A phenylalanine on a helix of the head-tail adaptor protein from Endozoicomonadaceae marks the site that a nanobody is designed to cover here. Beside the helix lie several strands and a glycine-containing loop. All structures and binding effects below come from computation, and none is an experimental finding.

Target sequence: MNPGRLRHRITLQRFTKARNDFGEVIEEWEELGKCWAEVKPVNGKETFVAQQFVAQSTHEVWMRFRKDIKASDRVIDHHGNVLEIKTPIDIGGRGRQLKLLCRQVGF

Starting nanobody: QVQLQESGGGLVQAGGSLRLSCAASGNILNVKAMGWYRQAPGKEREFVAGILLDYTNYADSVKGRFTISRDNAKNTVYLQMNSLKPEDTAVYYCAAFDFYTNELYWGQGTQVTVSS

The predicted pose of the binder on its target:
């Protein structure tokens, strides 16, 4: 991985449900953390075929590996856009690089 | 470079079953998605089924009849085709996607013919 390409500050979030003291369900997106990443749209040629495999990805996010990211977590990019994580992929299988296949909300 | 070798095609009567196999070799470390497309004479190549990790997807025309599976130890994807119909007649192509290079690879194709 080229670290100089990780120039976007992103926020990772997870959807949670909890009950307050009155028994009400509180739904919110909790912050998992911030990190440096490369956020880029999926290529047109690869998008057509990749969408058949991975269901409508619009962006890919490259970052340093971490094992706690799940499908249905989300990325808030440096412009405030919301990217739903469809699939996290350990590139190389060595716990070095993480590629997130994402779909932009409202897009 | 990724090489894909298909097998299991042939002639079968309507209502029958076939199992296609596709073995991947070469630089496959980041080939995390594999699948099947098909092309009948005079028609465009169309998606049949795909698998990415544990996630599967099927064309509507084959749901409930076809099942895709993967043996990671053998780097092989399978397509179990049940309840075959004459309209399933096509050349079936294996496809693989390398998530590091964003390159798509195709096999040579295997003929499936379903007689009535």

Numbering runs sequentially along each chain and follows no antibody scheme. The helix phenylalanine is target F53. Every swap is in the nanobody, and each variant is built on and compared with the current lead, initially the starting design.

## Variant 1

Problem: In CDR1, N30 hydrogen-bonds to the backbone of target G92, and A33 rests against target F53. What does N30L+A33L do?

Solution: The pair is predicted to weaken binding greatly, and no reliable bound arrangement emerges. Leucine's side chain cannot make the hydrogen bond, and extra bulk at 33 may crowd the target's ring. Either could be responsible.

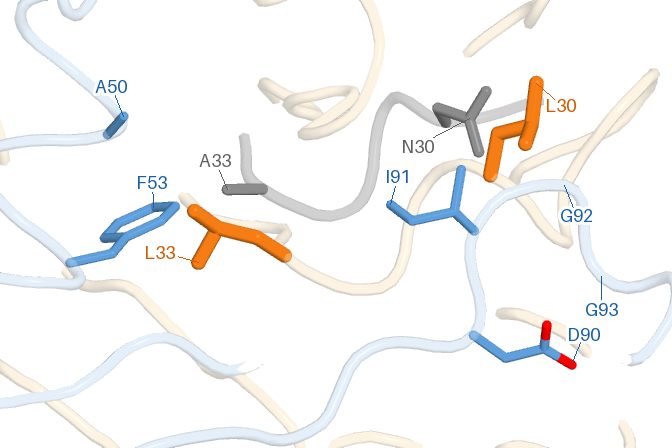
N30L+A33L near target F53, I91 and G92, with old side chains gray, new ones orange and target residues blue. Throughout, dashed lines are the polar contacts of just the one model drawn; the text counts only contacts that most of the models share.

## Variant 2

Problem: L29 in CDR1 touches target G92, while A95 at the base of CDR3 only grazes target F53. How does L29T+A95I fare?

Solution: It is predicted to strengthen binding and becomes the current lead. T29 keeps the G92 contact, and I95 now presses against F53. That ring also gains the nanobody's L52 as a partner while losing F47 and F97. Isoleucine plausibly fills space beside the ring, though neither swap is tested alone.

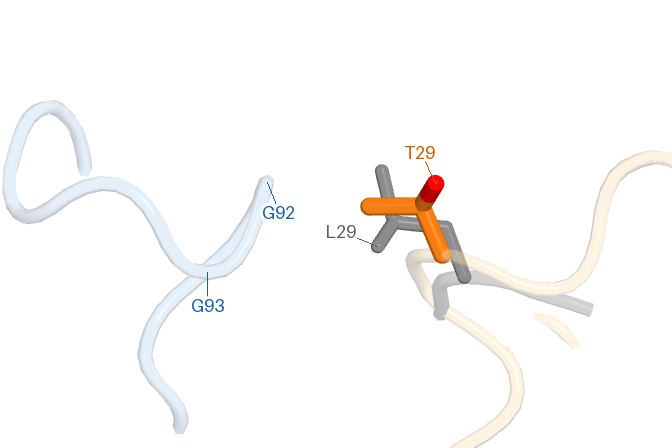
L29T beside target G92 and G93.

## Variant 3

Problem: In CDR3, Y100 lies against target W62 and I91, and N102 hydrogen-bonds to target E46 and K99. What follows from Y100A+N102V?

Solution: Predicted binding weakens sharply, with no dependable placement of the nanobody. Alanine gives up a broad aromatic surface and valine has no polar side-chain atoms, so both swaps probably remove something useful.

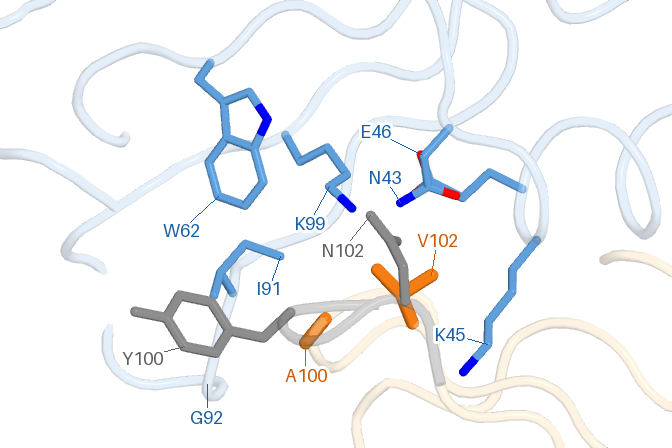
Y100A+N102V among target E46, W62, I91 and K99.

## Variant 4

Problem: L52 in CDR2 contacts target F53, V54 and T87, while L104 in CDR3 brushes target F48 and V49. What is the effect of L52I+L104I?

Solution: The swaps are predicted to weaken binding severely, leaving the complex uncertain. Isoleucine is as large as leucine but branches nearer the backbone, so shape may be the difficulty at one or both positions.

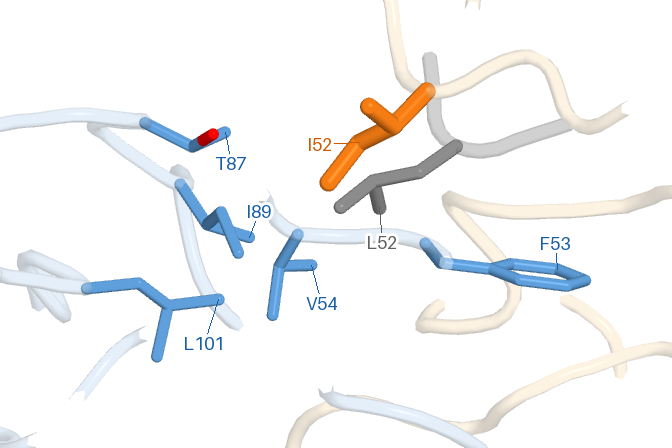
L52I near target F53, V54 and T87.

## Variant 5

Problem: L52 again starts against target F53, V54 and T87. What does L52T do alone?

Solution: This swap is predicted to weaken binding. T52 retains only V54, and contacts shift elsewhere, including a new hydrogen bond from framework Y37 to the backbone of target V49. Like isoleucine, threonine branches early, and it may cover this largely nonpolar patch less well than leucine.

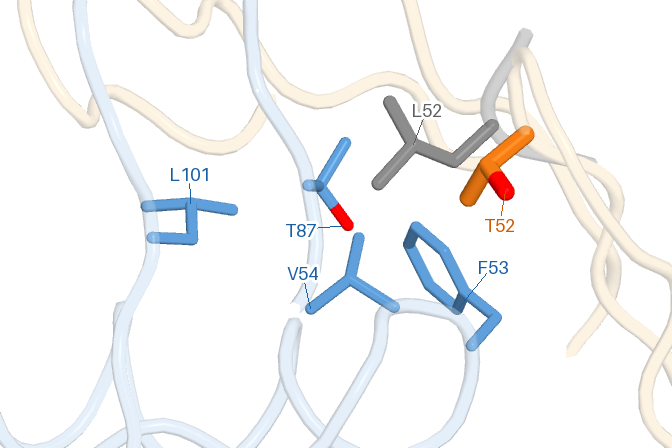
L52T with target F53, V54 and T87.

## Variant 6

Problem: T29 touches target G92, and F97 in CDR3 touches target V49. Where does T29S+F97I leave binding?

Solution: Predicted binding is essentially unchanged, and the current lead stays. S29 has no lasting contact, I97 meets target A50 and F53, and the nanobody's K32 gains a hydrogen bond to the backbone of target D90. Position 97 seems not to need a ring, although gains and losses may cancel.

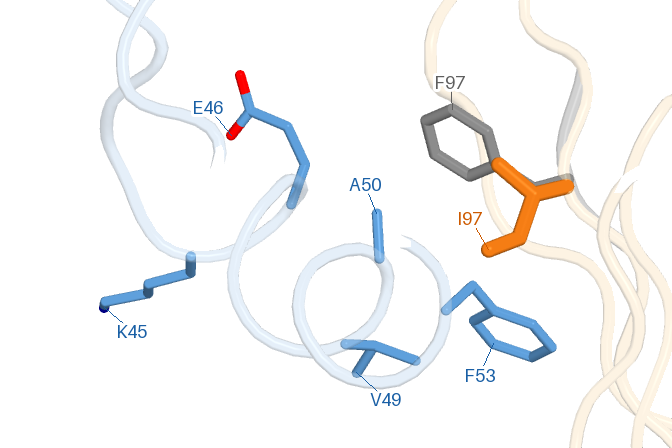
F97I beside target V49, A50 and F53.

## Variant 7

Problem: T29 sits by target G92 and A33 by target F53. What happens with T29S+A33I?

Solution: A large weakening of binding is predicted, and the nanobody finds no convincing position. Since T29S is tolerated in variant 6, suspicion falls on isoleucine at 33, where there may be little room against the helix.

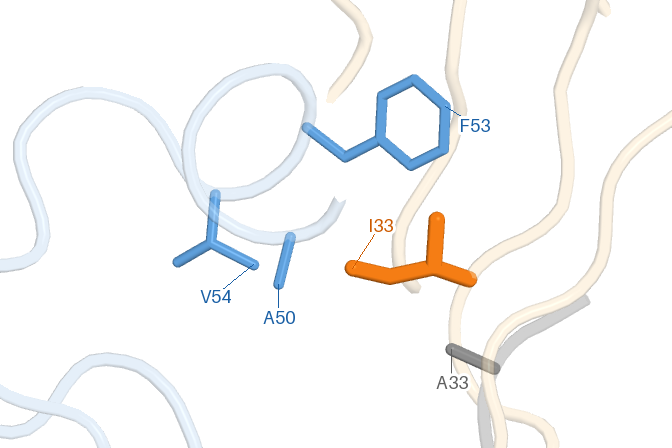
A33I facing target A50, F53 and V54.

## Variant 8

Problem: G50 in CDR2 skims target F53. F99 in CDR3 contacts target I89, and its backbone hydrogen-bonds to target K99. What comes of G50L+F99G?

Solution: The variant is predicted to weaken binding greatly, and its bound structure is unreliable. Glycine at 99 removes a hydrophobic ring and may loosen the loop, while leucine at 50 may crowd F53. Their effects cannot be separated.

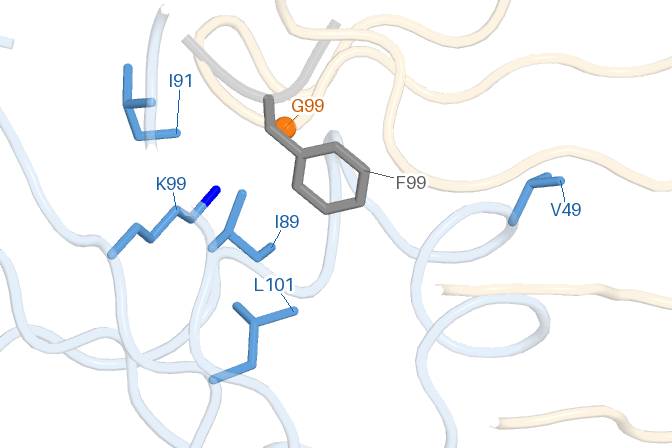
F99G near target I89, K99 and L101.

## Variant 9

Problem: In CDR1, A33 contacts target F53 and G35 only just reaches it. How does A33V+G35L compare?

Solution: Binding is predicted to weaken. Both new side chains touch F53, and V33 also reaches target V49, but I95 loses F53 and L52 loses target V54. The added bulk appears to displace existing packing.

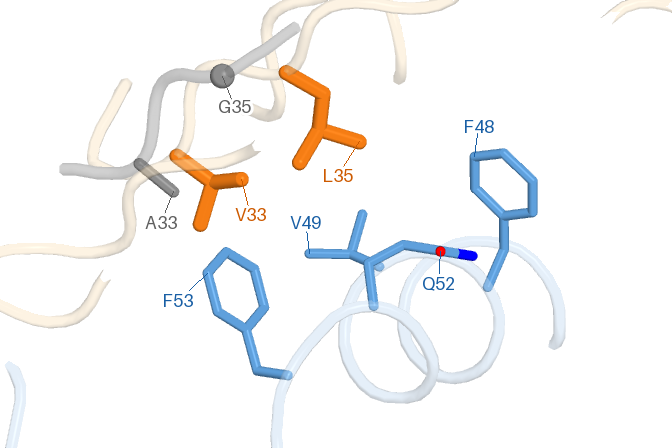
A33V+G35L against target V49, Q52 and F53.

## Variant 10

Problem: Y55 in CDR2 makes glancing contact with target A71, K86 and T87. What does Y55R change?

Solution: Arginine is predicted to strengthen binding, and this variant becomes the current lead. R55 hydrogen-bonds to the backbone of K86. As the only swap, it earns the credit, probably because its long, flexible side chain reaches a backbone carbonyl that tyrosine does not engage.

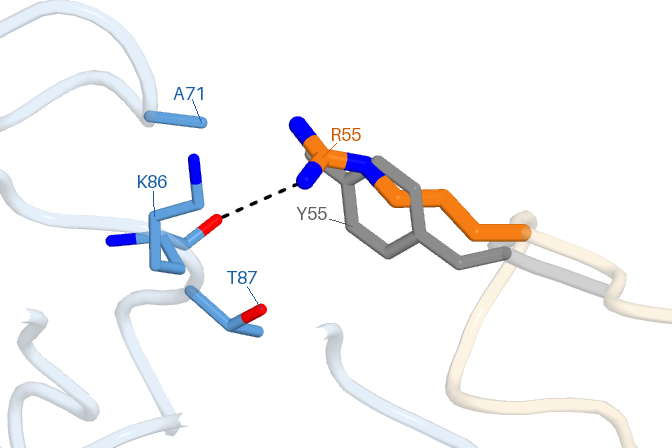
Y55R beside target A71, K86 and T87.

## Variant 11

Problem: N30 hydrogen-bonds to the backbone of target G92, and G35 is at the edge of target F53. What about N30Q+G35S?

Solution: Predicted binding weakens substantially. Q30 touches target I91 without the hydrogen bond, and S35 still only grazes F53. T29 also loses G92, and I95 loses F53. Glutamine may be too long for this loop, or serine may disturb the packing around the ring.

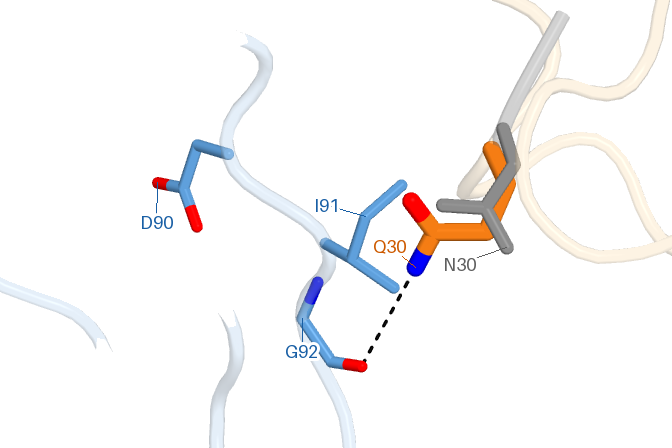
N30Q by target D90, I91 and G92.

## Variant 12

Problem: F99 contacts target I89 and L101, with a backbone hydrogen bond to target K99, while Y100 covers target W62 and I91. What does F99L+Y100W yield?

Solution: These swaps are predicted to weaken binding drastically, giving no trustworthy complex. Both new residues are hydrophobic, which suggests that this strand surface also demands particular shapes.

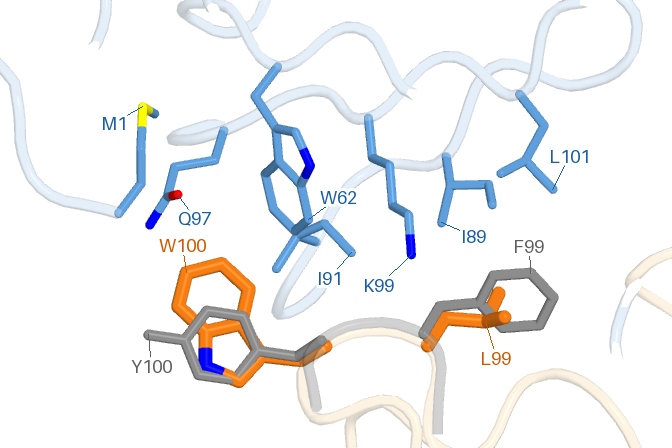
F99L+Y100W among target W62, I89, I91 and L101.

## Variant 13

Problem: N30 bonds to the backbone of target G92, whereas T101 in CDR3 has no persistent target contact. What is expected of N30S+T101I?

Solution: Binding is predicted to stay about level, so the current lead is kept. S30 merely brushes target I91 and G92, I101 makes no lasting contact, and K32 gains a hydrogen bond to the backbone of target D90. The G92 bond therefore seems dispensable when the replacement is small, perhaps because K32 compensates.

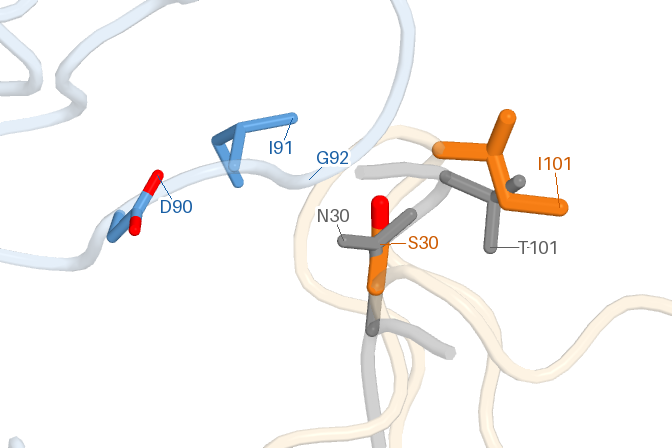
N30S+T101I, shown with target D90, I91 and G92.

## Variant 14

Problem: R55 hydrogen-bonds to the backbone of target K86, and Y100 meets target W62 and I91. How does R55W+Y100L perform?

Solution: The prediction is for much weaker binding. W55 makes no lasting contact, and although L100 keeps both of tyrosine's partners, N102 loses a hydrogen bond to target E60. Giving up arginine probably contributes, and leucine may be a poor substitute for the ring.

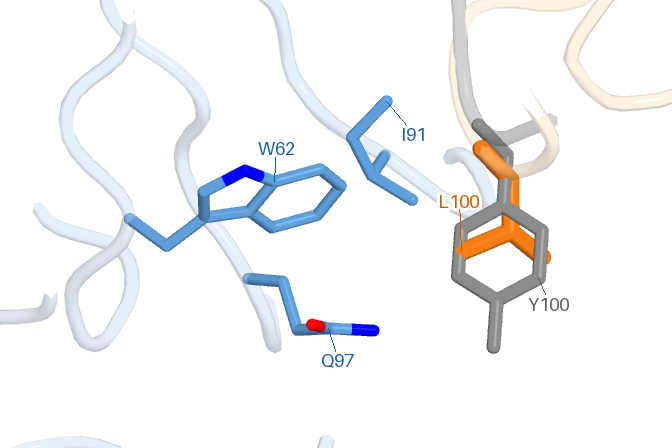
Y100L against target W62, I91 and Q97.

## Variant 15

Problem: G50 lightly touches target F53, and R55 bonds to the backbone of target K86. What results from G50Q+R55S?

Solution: The combination is predicted to weaken binding. Q50 contacts F53 and hydrogen-bonds to its backbone, but S55 falls out of contact, and the nanobody's N57 loses its bond to the backbone of target Q52. The new bond apparently does not repay these losses.

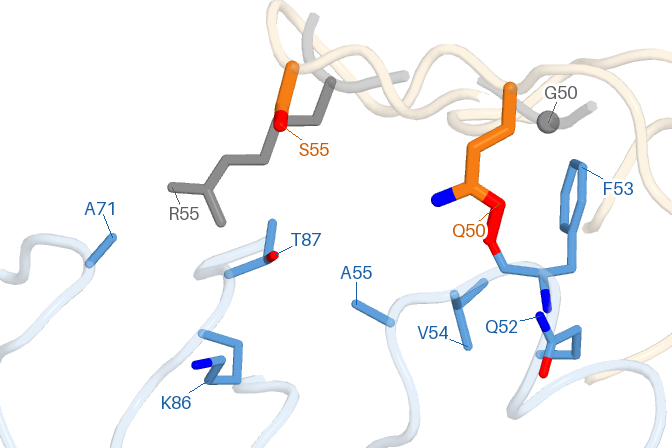
G50Q+R55S near target Q52, F53, K86 and T87.

## Variant 16

Problem: I28 in CDR1 has no regular target contact, and F97 now lies against target E46 and A50. What does I28T+F97M do?

Solution: Binding is predicted to strengthen, making this the current lead. T28 stays clear of the target, and M97 keeps A50. K32 gains the backbone bond to target D90, and F99 gains target V54. Flexible methionine may let CDR3 settle better, though a contribution from T28 cannot be excluded.

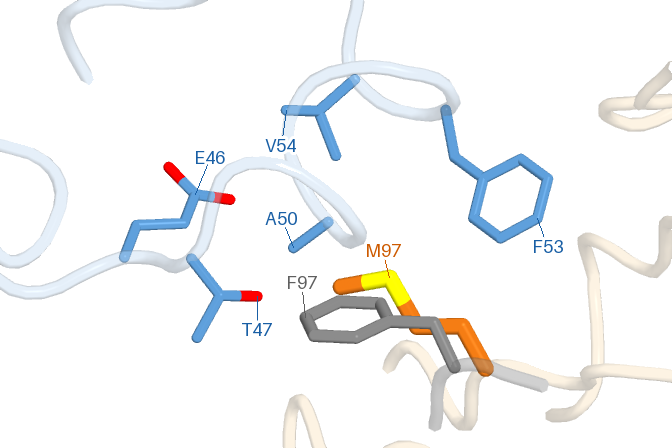
F97M beside target E46, A50 and F53.

## Variant 17

Problem: A33 rests on target F53, and Y100 on target W62 and I91. What is the effect of A33M+Y100W?

Solution: Weaker binding is predicted. W100 keeps both partners and adds target Q97, but M33 hardly reaches F53. Meanwhile I95, M97 and F99 lose their contacts with the target helix. This fits crowding at 33, although tryptophan may share the blame.

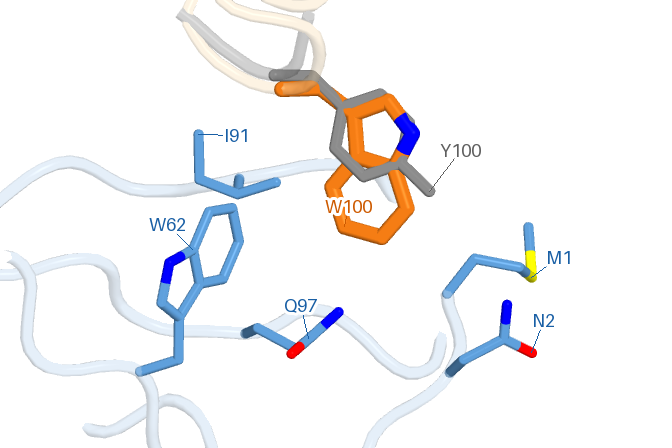
Y100W with target W62, I91 and Q97.

## Variant 18

Problem: N30 touches target I91 and bonds to the backbone of G92, while G50 grazes target F53. How does N30L+G50E fare?

Solution: It is predicted to weaken binding markedly. L30 keeps I91 but loses the bond. E50 contacts target Q52 and F53 and hydrogen-bonds to the F53 backbone, yet A33 and I95 lose that ring, and T29 loses G92. Larger side chains at either position may push the nanobody out of register.

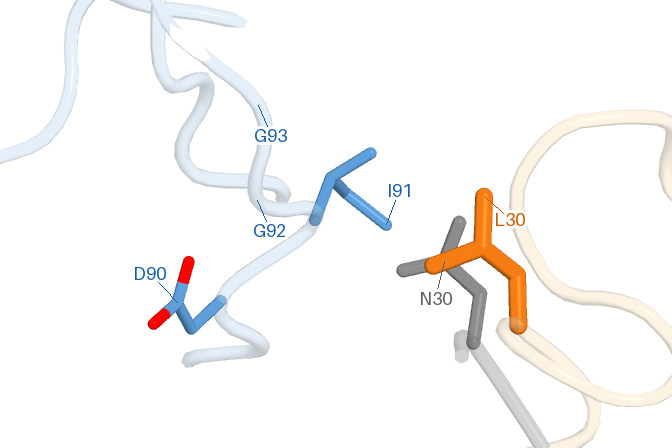
N30L near target D90, I91 and G92.

## Variant 19

Problem: R55 now hydrogen-bonds to target T87, and L104 contacts target V49. What follows from R55Y+L104A?

Solution: The pair is predicted to weaken binding, so the current lead stands. Y55 touches T87 without a hydrogen bond, and A104 loses contact with the target. The result agrees with variant 10's preference for arginine, though lost packing against V49 may add to the cost.

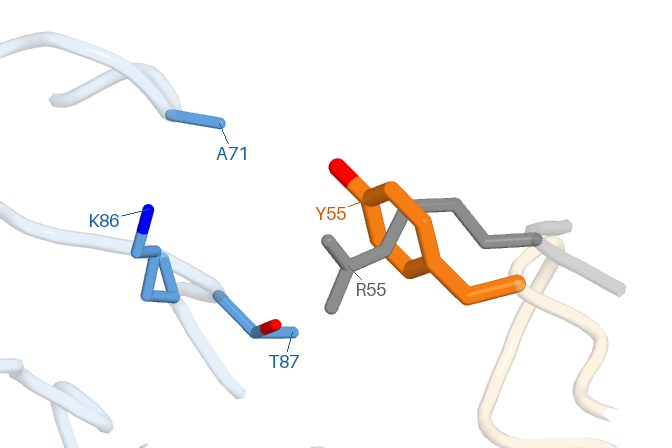
R55Y next to target A71, K86 and T87.

## What the target favors

The best design is variant 16, carrying I28T+L29T+Y55R+A95I+F97M. It is predicted to bind far more strongly than the starting nanobody, and its interface is modelled with confidence.

Final nanobody: QVQLQESGGGLVQAGGSLRLSCAASGNTTNVKAMGWYRQAPGKEREFVAGILLDRTNYADSVKGRFTISRDNAKNTVYLQMNSLKPEDTAVYYCIAMDFYTNELYWGQGTQVTVSS

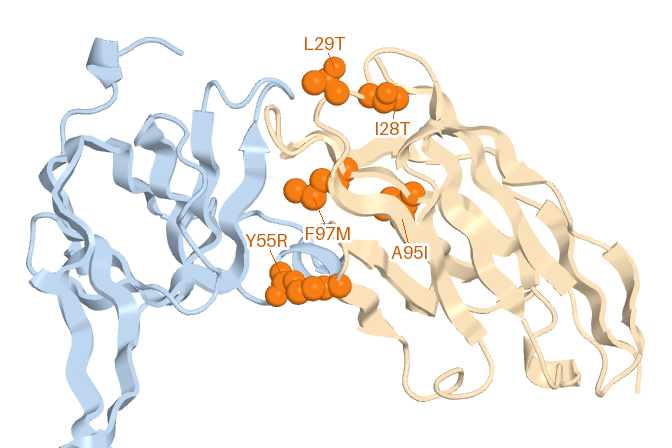
The whole final complex, with the target pale blue, the nanobody pale orange and side chains that differ from the start as orange spheres.

On the target helix, the predictions favor closely fitted nonpolar side chains. Target F53 is met by the nanobody's small A33 and branched I95, target A50 by flexible M97, and target V49 by Y37, L104 and W106. Framework F47 lies against target Q52.

On the strands, they favor keeping the CDR3 aromatics, with F99 against target I89 and nearby V54, and Y100 against target W62 and I91. Hydrogen bonds surround this packing: N102 to target E60 and K99, the F99 backbone to K99, K32 to the D90 backbone, and N30 to the G92 backbone. Position 30 suits a short polar residue, with serine apparently tolerated. Position 55 suits arginine, which reaches the strand at target K86 or T87 and is the only improvement shown by a swap made alone.

The predictions disfavor enlarging A33, G35 or G50, placing leucine or glutamine at 30, and replacing F99, Y100 or R55, though most of this evidence comes from paired swaps. They also favor leucine over threonine at 52. Around target F53, new contacts often come at the expense of existing ones, so added bulk is favored only where there is room for it.